Scientist: How does a binder grip a surface made mostly of loops, where small hydrophobic patches lie among acidic side chains and exposed backbone? That is the problem at this site on a DUF2190 domain-containing protein from Alphaproteobacteria.

The target sequence is: MRNYIQKGDTLTIPAPAVVLSGGVVIAGEIKGVAGGDALAGEAVDVSVTGVFELPKIAANAFPVGAAVHWNADSGLATSTASGNTKLGVAVEAAPASTATVRVRLSGF

The starting minibinder, of 68 residues, is: SSEDMRNLRRIFEVDVSTIFRMFRLLFKRAKKGGSGPSPDDVKFVQKKAKLQMEDFDAVAAEEMKKAQ

Folding the sequences together gives this model.
């Protein structure tokens, strides 16, 4: 296949902002999790599929299957869709007053 | 309750660890350039730190109300 480049589960892009390995990267419609540390403008590998444990707004609860959005300013997952970017769905319950949510990335 | 206190500790550890690691990255990479970290990158991390601390403070305040 002459036009095949790669599977597309991981994309290498310029980091839009400083990010750590395991941090969320949103670049236009690309949404995923960084595989390494990068300053803004540096190349970073971003996984756009898979299940990741991400920090969340502590007051927010996520039942299994709930939509999980991302607030780029706080660096926290949120149950609020408005003003935020959808990442995927919670694969296990994450009650209020807990720190993280396990999210299956929906892709883009 | 002791479960609530474990949760509060966990929230603090997740947020503080992330912010500390981001500042460490900024200063490590800036050392090679000799000019210090980019002001925009510092500002981005500072804003993230502020918002994450507000999240922790809200949970801590709610737990204190339960104790009254």
């Amino acid at each position: 296949m002459r036009n095949y480049i790669q599977k597309g589960d991981t994309l290498t892009i310029p980091a839009p902002a400083v990010v750590l390995s395991g941090g969320v990267v949103i670049a236009g419609e690309i949404k995923g999790v960084a595989g390494g540390d990068a300053l803004a403008g540096e190349a970073v590998d971003v996984s756009v599929t898979g299940v990741f444990e991400l920090p969340k707004i502590a007051a927010n609860a996520f039942p299994v299957g709930a939509a999980v959005h991302w607030n780029a300013d706080s660096g926290l997952a949120t149950s609020t869709a408005s003003g935020n970017t959808k990442l995927g769905v919670a694969v296990e319950a994450a009650p209020a007053s807990t720190a993280t949510v396990r999210v299956r990335l929906s892709g883009f | 309750s002791s479960e609530d206190m474990r949760n509060l500790r966990r929230i603090f550890e997740v947020d503080v660890s992330t912010i500390f690691r981001m500042f460490r990255l900024l200063f490590k990479r800036a050392k090679k350039g000799g000019s210090g970290p980019s002001p925009d990158d510092v500002k981005f991390v500072q804003k993230k730190a502020k918002l994450q601390m507000e999240d922790f403070d809200a949970v801590a305040a709610e737990e204190m109300k339960k104790a009254q």

Colleague: The binder meets that surface with two helices. All the structures and binding outcomes we discuss are computed predictions, not measurements. Each variant is compared with the template, meaning the best design so far.

Scientist: What does L26→M/D55→P do to the starting binder?

Colleague: It is expected to reduce affinity sharply. In the template, L26 on helix 1 rests against target V18, while D55 on helix 2 contacts target I57, A58 and L76 and hydrogen-bonds to the A58 backbone. The variant has no reliable binding arrangement. Proline may disrupt the helix, but the edits cannot be judged separately.

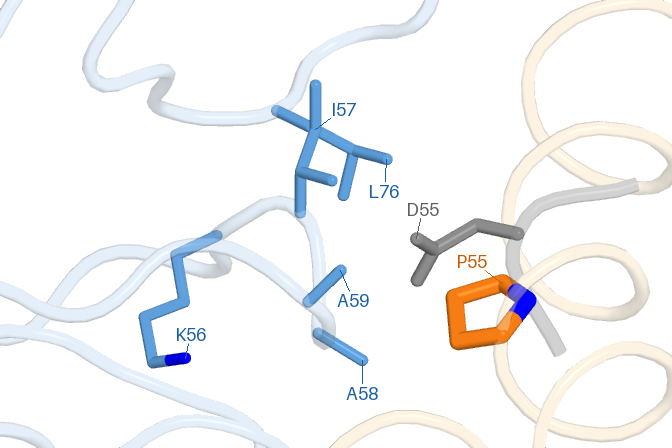
D55→P overlaid on the template's pose near target I57, A58 and L76, with the old side chain gray, the new one orange and target residues blue. Dashes in these pictures mark polar contacts in a single prediction; only those that persist from model to model count as bonds in the text.

Scientist: And L25→Q/D55→F?

Colleague: That underperforms badly in silico, with no dependable placement. L25 on helix 1 normally lies against target D37 and L39. Glutamine makes that position polar, while phenylalanine replaces a hydrogen-bonding side chain with a bulky ring. Either could be responsible.

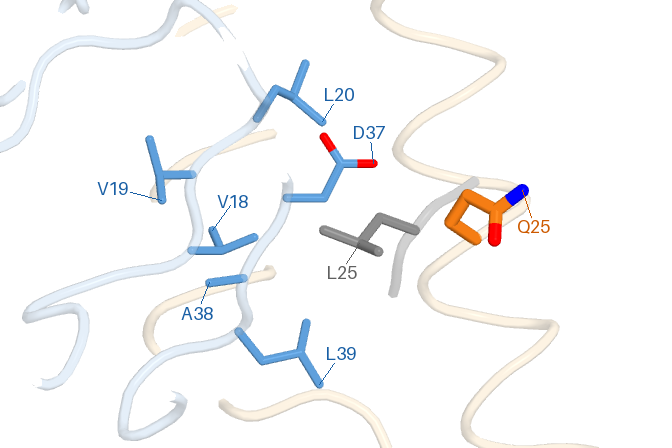
L25→Q overlaid on the template's pose near target V18, D37 and L39.

Scientist: What about R21→W alone?

Colleague: A large drop in affinity is expected. R21 on helix 1 leans on target L20, and with tryptophan the binding position becomes uncertain. Perhaps a rigid ring cannot fit the way arginine's long, flexible chain does.

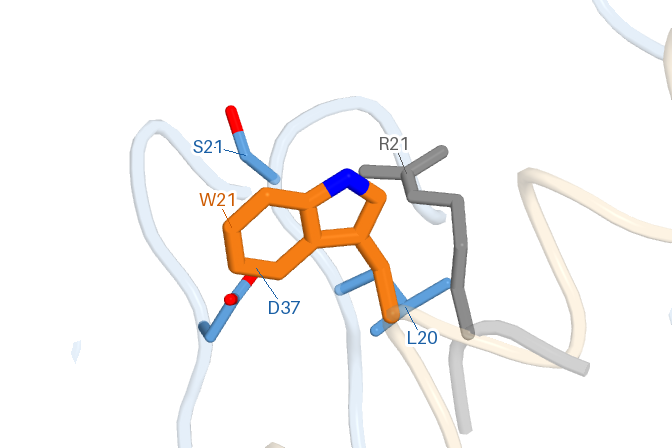
R21→W overlaid on the template's pose near target L20, S21 and D37.

Scientist: How does R21→T/L26→F fare?

Colleague: It also underperforms heavily in silico. The original residues cover target L20 and V18, and no trustworthy new contacts emerge. Threonine might be too short, or phenylalanine too bulky.

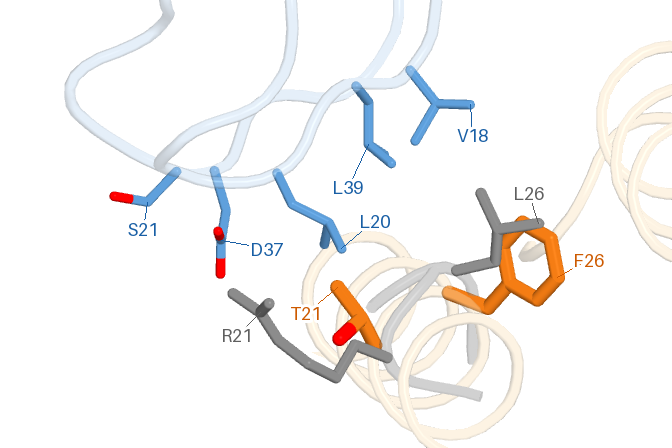
R21→T/L26→F overlaid on the template's pose near target V18 and L20.

Scientist: What happens with D55→S?

Colleague: It is expected to reduce affinity, and the binder's placement is unclear. Serine is polar but shorter than aspartate, so it may fail to reach the backbone of target A58. This single edit shows that position 55 matters in itself.

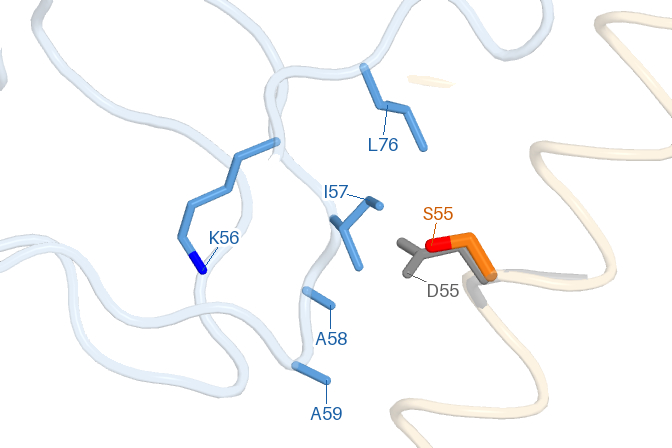
D55→S overlaid on the template's pose near target I57, A58 and L76.

Scientist: And the charge reversal K48→E?

Colleague: In silico, it underperforms by a wide margin. K48 on helix 2 hydrogen-bonds to the backbone of target A72 and touches S74. The variant has no reliable pose, possibly because glutamate is repelled by the target's nearby D73.

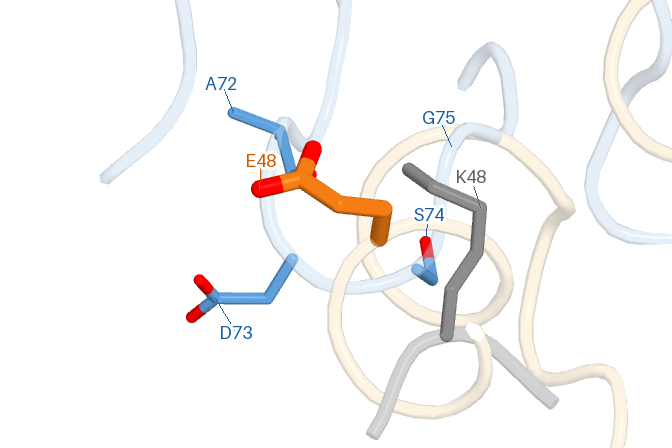
K48→E overlaid on the template's pose near target A72, D73 and S74.

Scientist: What comes of L26→Y/V59→Y?

Colleague: The pair is expected to reduce affinity greatly. L26 meets target V18, and V59 on helix 2 meets target A58. Tyrosine might crowd either spot, though the variant's geometry is too uncertain to tell.

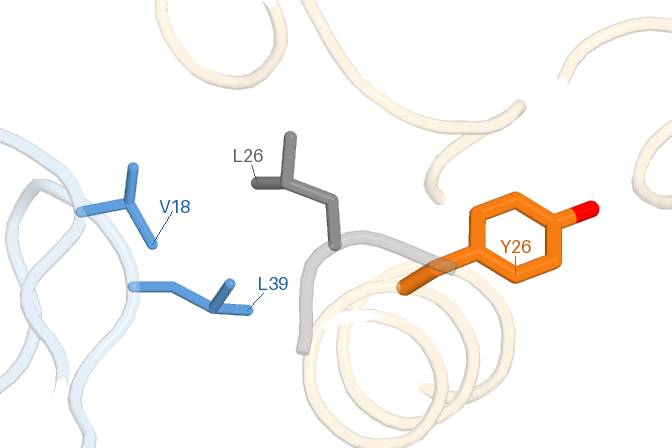
L26→Y with target V18 and L39.

Scientist: Does R10→E change anything?

Colleague: Predicted affinity is about the same, so the template stays. Either side chain at this helix 1 position lies against target A99, suggesting that the contact does not depend on charge. Binder V59 also picks up target S97, without evident benefit.

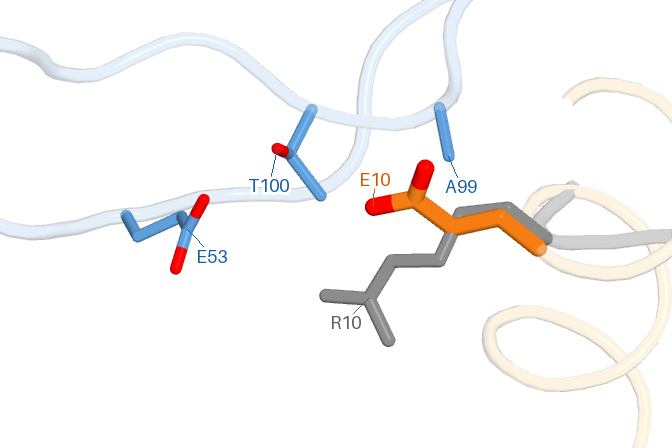
R10→E with target E53, A99 and T100.

Scientist: How about F44→E/K48→I?

Colleague: It strongly underperforms in silico and lacks a convincing pose. F44 on helix 2 ordinarily covers target A17 and V18, a nonpolar patch that may disfavor glutamate. Isoleucine, meanwhile, lacks lysine's hydrogen-bonding tip. Their separate effects are unknown here.

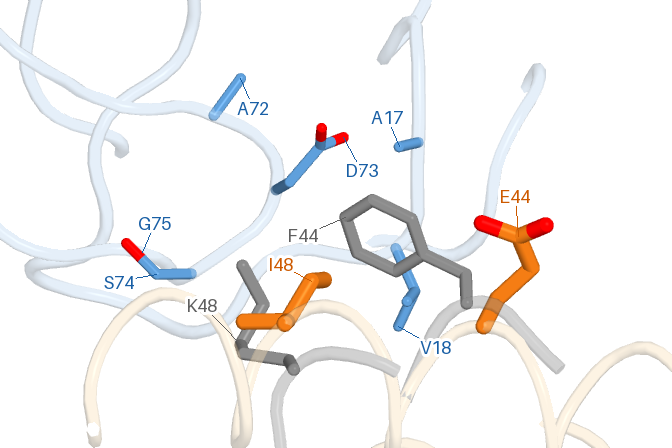
F44→E/K48→I overlaid on the template's pose near target A17, V18, A72 and S74.

Scientist: And L25→V/R29→P?

Colleague: Affinity is expected to fall steeply, and the binder cannot be placed with confidence. Both original helix 1 residues contact target L39, and R29 forms a salt bridge with target E42. Valine has less reach, while proline removes the charge and may distort the helix.

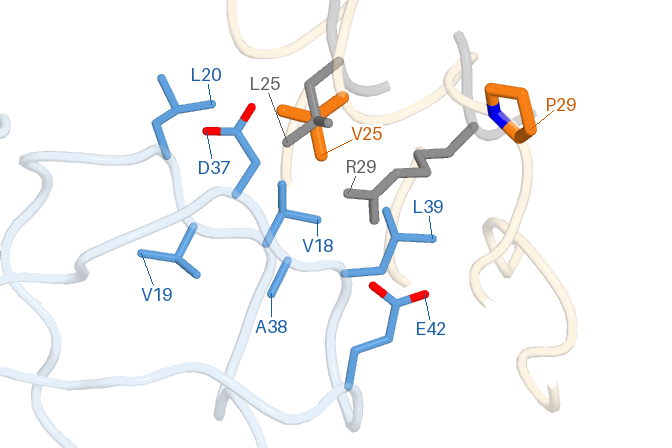
L25→V/R29→P with target D37, L39 and E42.

Scientist: What does D41→Y/K48→Y give?

Colleague: A variant that underperforms severely in silico. D41 on helix 2 only grazes target A40, whereas K48 engages the target's loop at A72 and S74. The rings may be hard to accommodate, but no dependable structure confirms that.

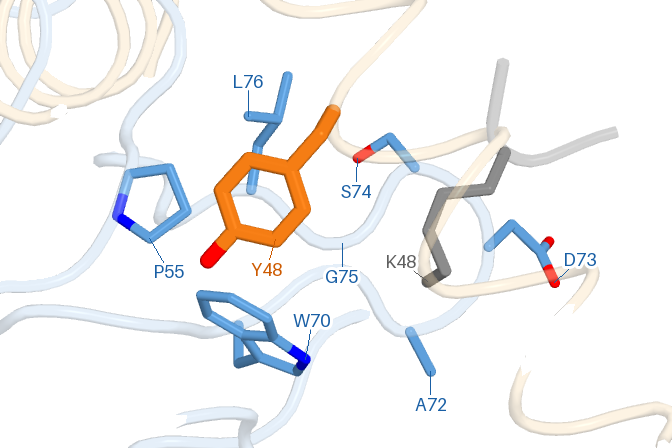
K48→Y overlaid on the template's pose near target W70, A72, D73 and S74.

Scientist: What about L25→R/K47→R?

Colleague: That is expected to reduce affinity substantially, and the pose is unresolved. K47 on helix 2 forms a salt bridge with target D73, which arginine could in principle keep. Putting a charge at position 25, beside target L39, may be the greater disturbance, though neither edit is isolated.

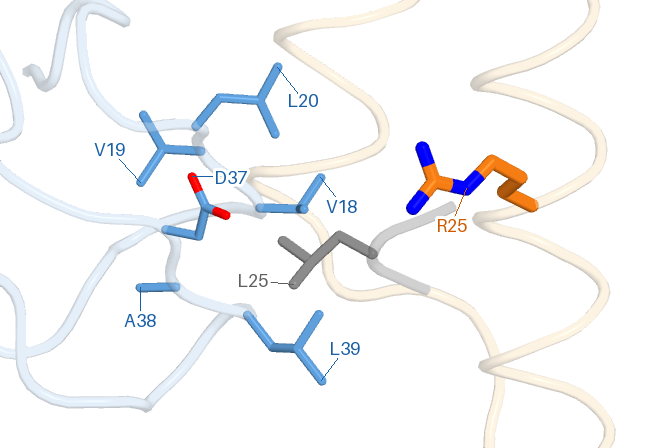
L25→R overlaid on the template's pose near target V18, D37 and L39.

Scientist: How does V14→I/F44→K compare?

Colleague: It far outperforms the template in silico. I14 on helix 1, like valine before it, only brushes target P55, A99 and T100. K44 gives up phenylalanine's packing against target A17 and V18, merely skimming A17. Elsewhere, binder L25 gains target V18 and V59 gains target S97, while D55 loses its packing against target A58. These shifts do not readily explain so large a gain. Both edits carry forward into the new template.

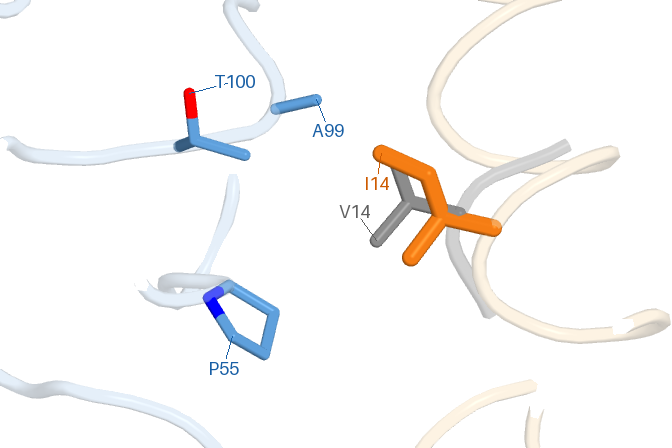
V14→I with target P55, A99 and T100.

Scientist: On that template, what does D15→R do?

Colleague: It is expected to enhance affinity. D15 on helix 1 has no lasting target contact, but arginine hydrogen-bonds to the backbone of target K56 and lies against L76. Its length and donor groups plausibly suit exposed backbone beside a hydrophobic residue. Binder M22 also gains target V18, and binder K48 and Q52 engage target G75, although K48 loses its bond to A72. R15 joins the template.

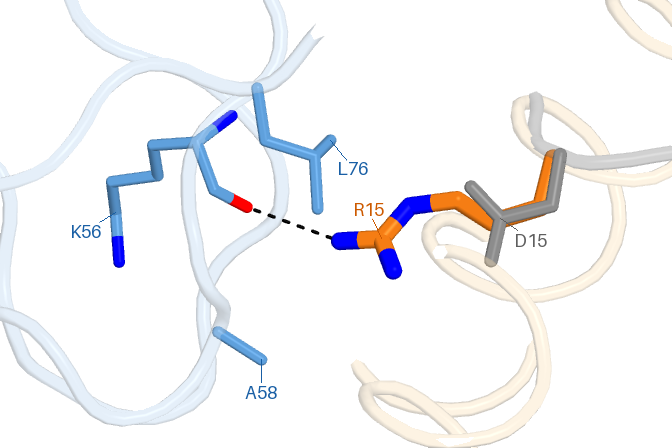
D15→R with target K56, A58 and L76.

Scientist: And T18→Y?

Colleague: It performs about equally in silico. On helix 1, tyrosine settles against target L20, which threonine scarcely reaches. Binder L25 gains L20 too, and K48 trades target G75 for A72. Added contact brings no clear advantage, so T18 stays.

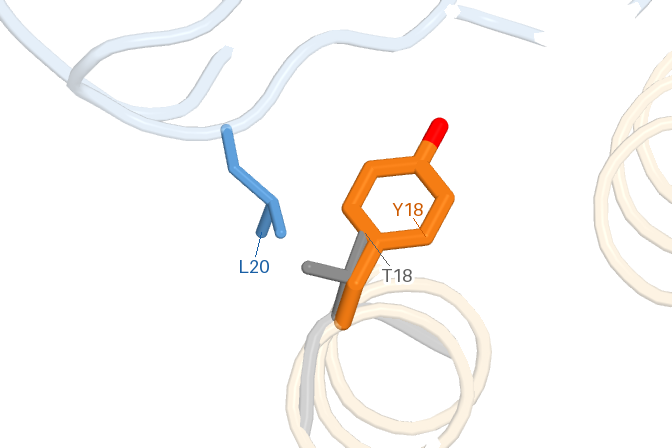
T18→Y with target L20.

Scientist: What about K48→I by itself?

Colleague: Expected affinity hardly moves, and the template keeps lysine. Isoleucine loosens the contact with target S74 and G75, while binder D41 gains hydrogen bonds to the backbone of target V18 and A40, possibly compensating. Lysine therefore seems dispensable, at least in this template.

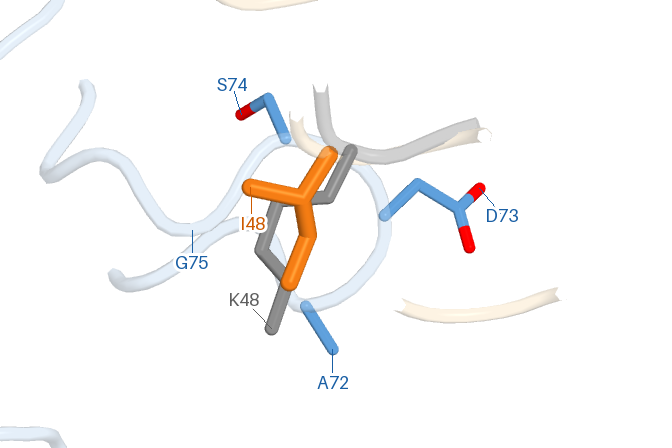
K48→I with target A72, D73, S74 and G75.

Scientist: How does L51→H/D55→S do?

Colleague: It underperforms markedly in silico. On helix 2, H51 retains leucine's contacts with target D73 and S74 and adds a hydrogen bond to the D73 backbone. S55, however, loses target I57 and the A58 bond, and hardly reaches L76. Binder M22, L25 and L26 all leave target V18, despite new helix 1 contacts with target S21 and E42. The earlier D55→S result makes serine a suspect, without clearing histidine.

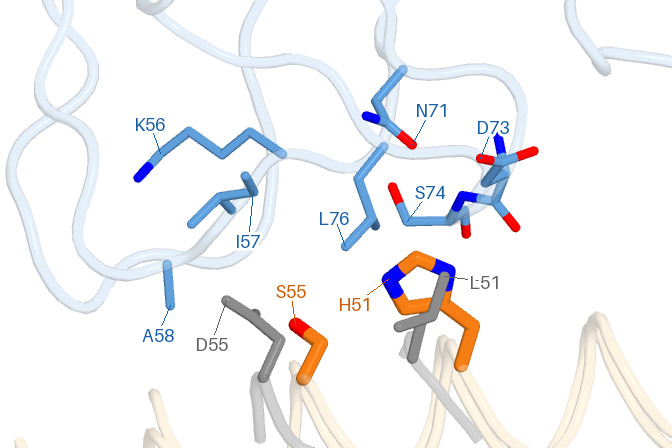
L51→H/D55→S with target I57, A58, D73, S74 and L76.

Scientist: And V59→T?

Colleague: No appreciable change in affinity is expected. Threonine resembles valine in shape and preserves the contacts with target A58 and S97, so a hydroxyl appears tolerable. The template retains V59.

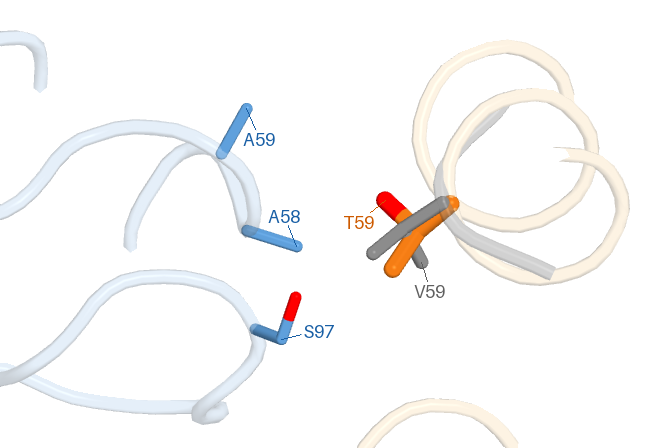
V59→T with target A58, A59 and S97.

Scientist: What happens with D4→A/K44→F?

Colleague: It roughly matches the template in silico and is not carried forward. Position 4 on helix 1 makes no persistent target contact either way. F44 recovers target A17 and V18, while binder K48 loses target G75. This hints that V14→I drives the earlier gain, though the accompanying D4→A leaves that unproven.

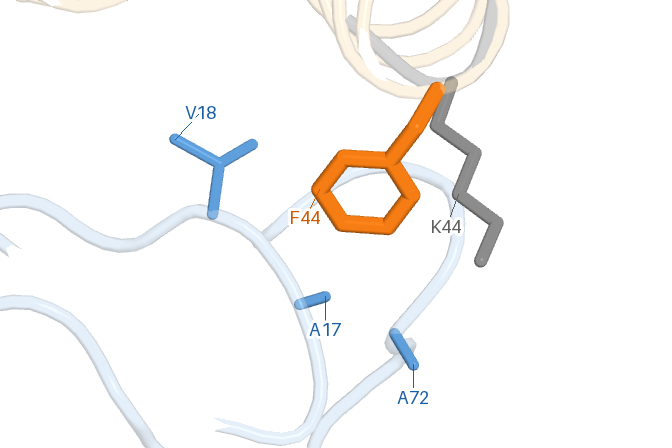
K44→F with target A17, V18 and A72.

Scientist: Which design ranks best overall?

Colleague: The one carrying V14→I/D15→R/F44→K. It far outperforms the start in silico and has a confidently predicted interface.

Its sequence is: SSEDMRNLRRIFEIRVSTIFRMFRLLFKRAKKGGSGPSPDDVKKVQKKAKLQMEDFDAVAAEEMKKAQ

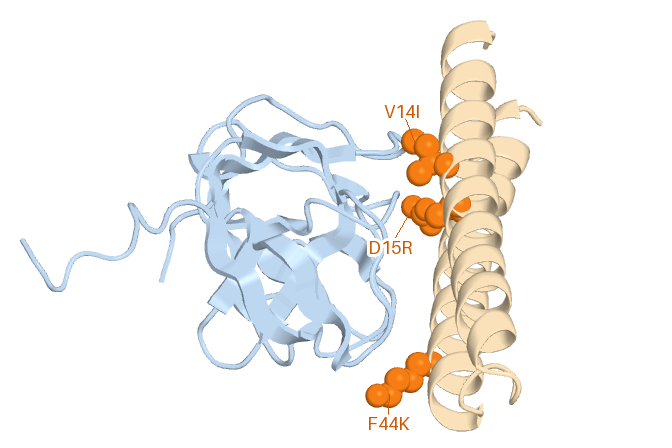
The whole final complex, with the target pale blue, the binder pale orange and side chains that differ from the start as orange spheres.

Scientist: So what does this target want from a binder?

Colleague: The predictions favor hydrophobic cover alongside polar groups that reach the target's backbone. On helix 1, M22, L25 and L26 supply flexible, nonaromatic packing over target V18, L20 and L39. Long arginines flank them, R21 against target L20 and R29 paired with target E42. Arginine is also favored at 15, reaching the backbone of target K56, as is, less certainly, isoleucine at 14.

On helix 2, the favored design pairs K47 with target D73 and sets L51 against the same loop. Q52 bonds to the backbone of target S74 and G75, and D55 to that of target A58. Binder positions 10, 18, 44, 48 and 59 tolerate some substitutions.

The predictions argue against tryptophan at 21, glutamate at 48 and serine at 55. On the weaker evidence of paired edits, they also discourage helical prolines, aromatic rings at 26 and replacing L25.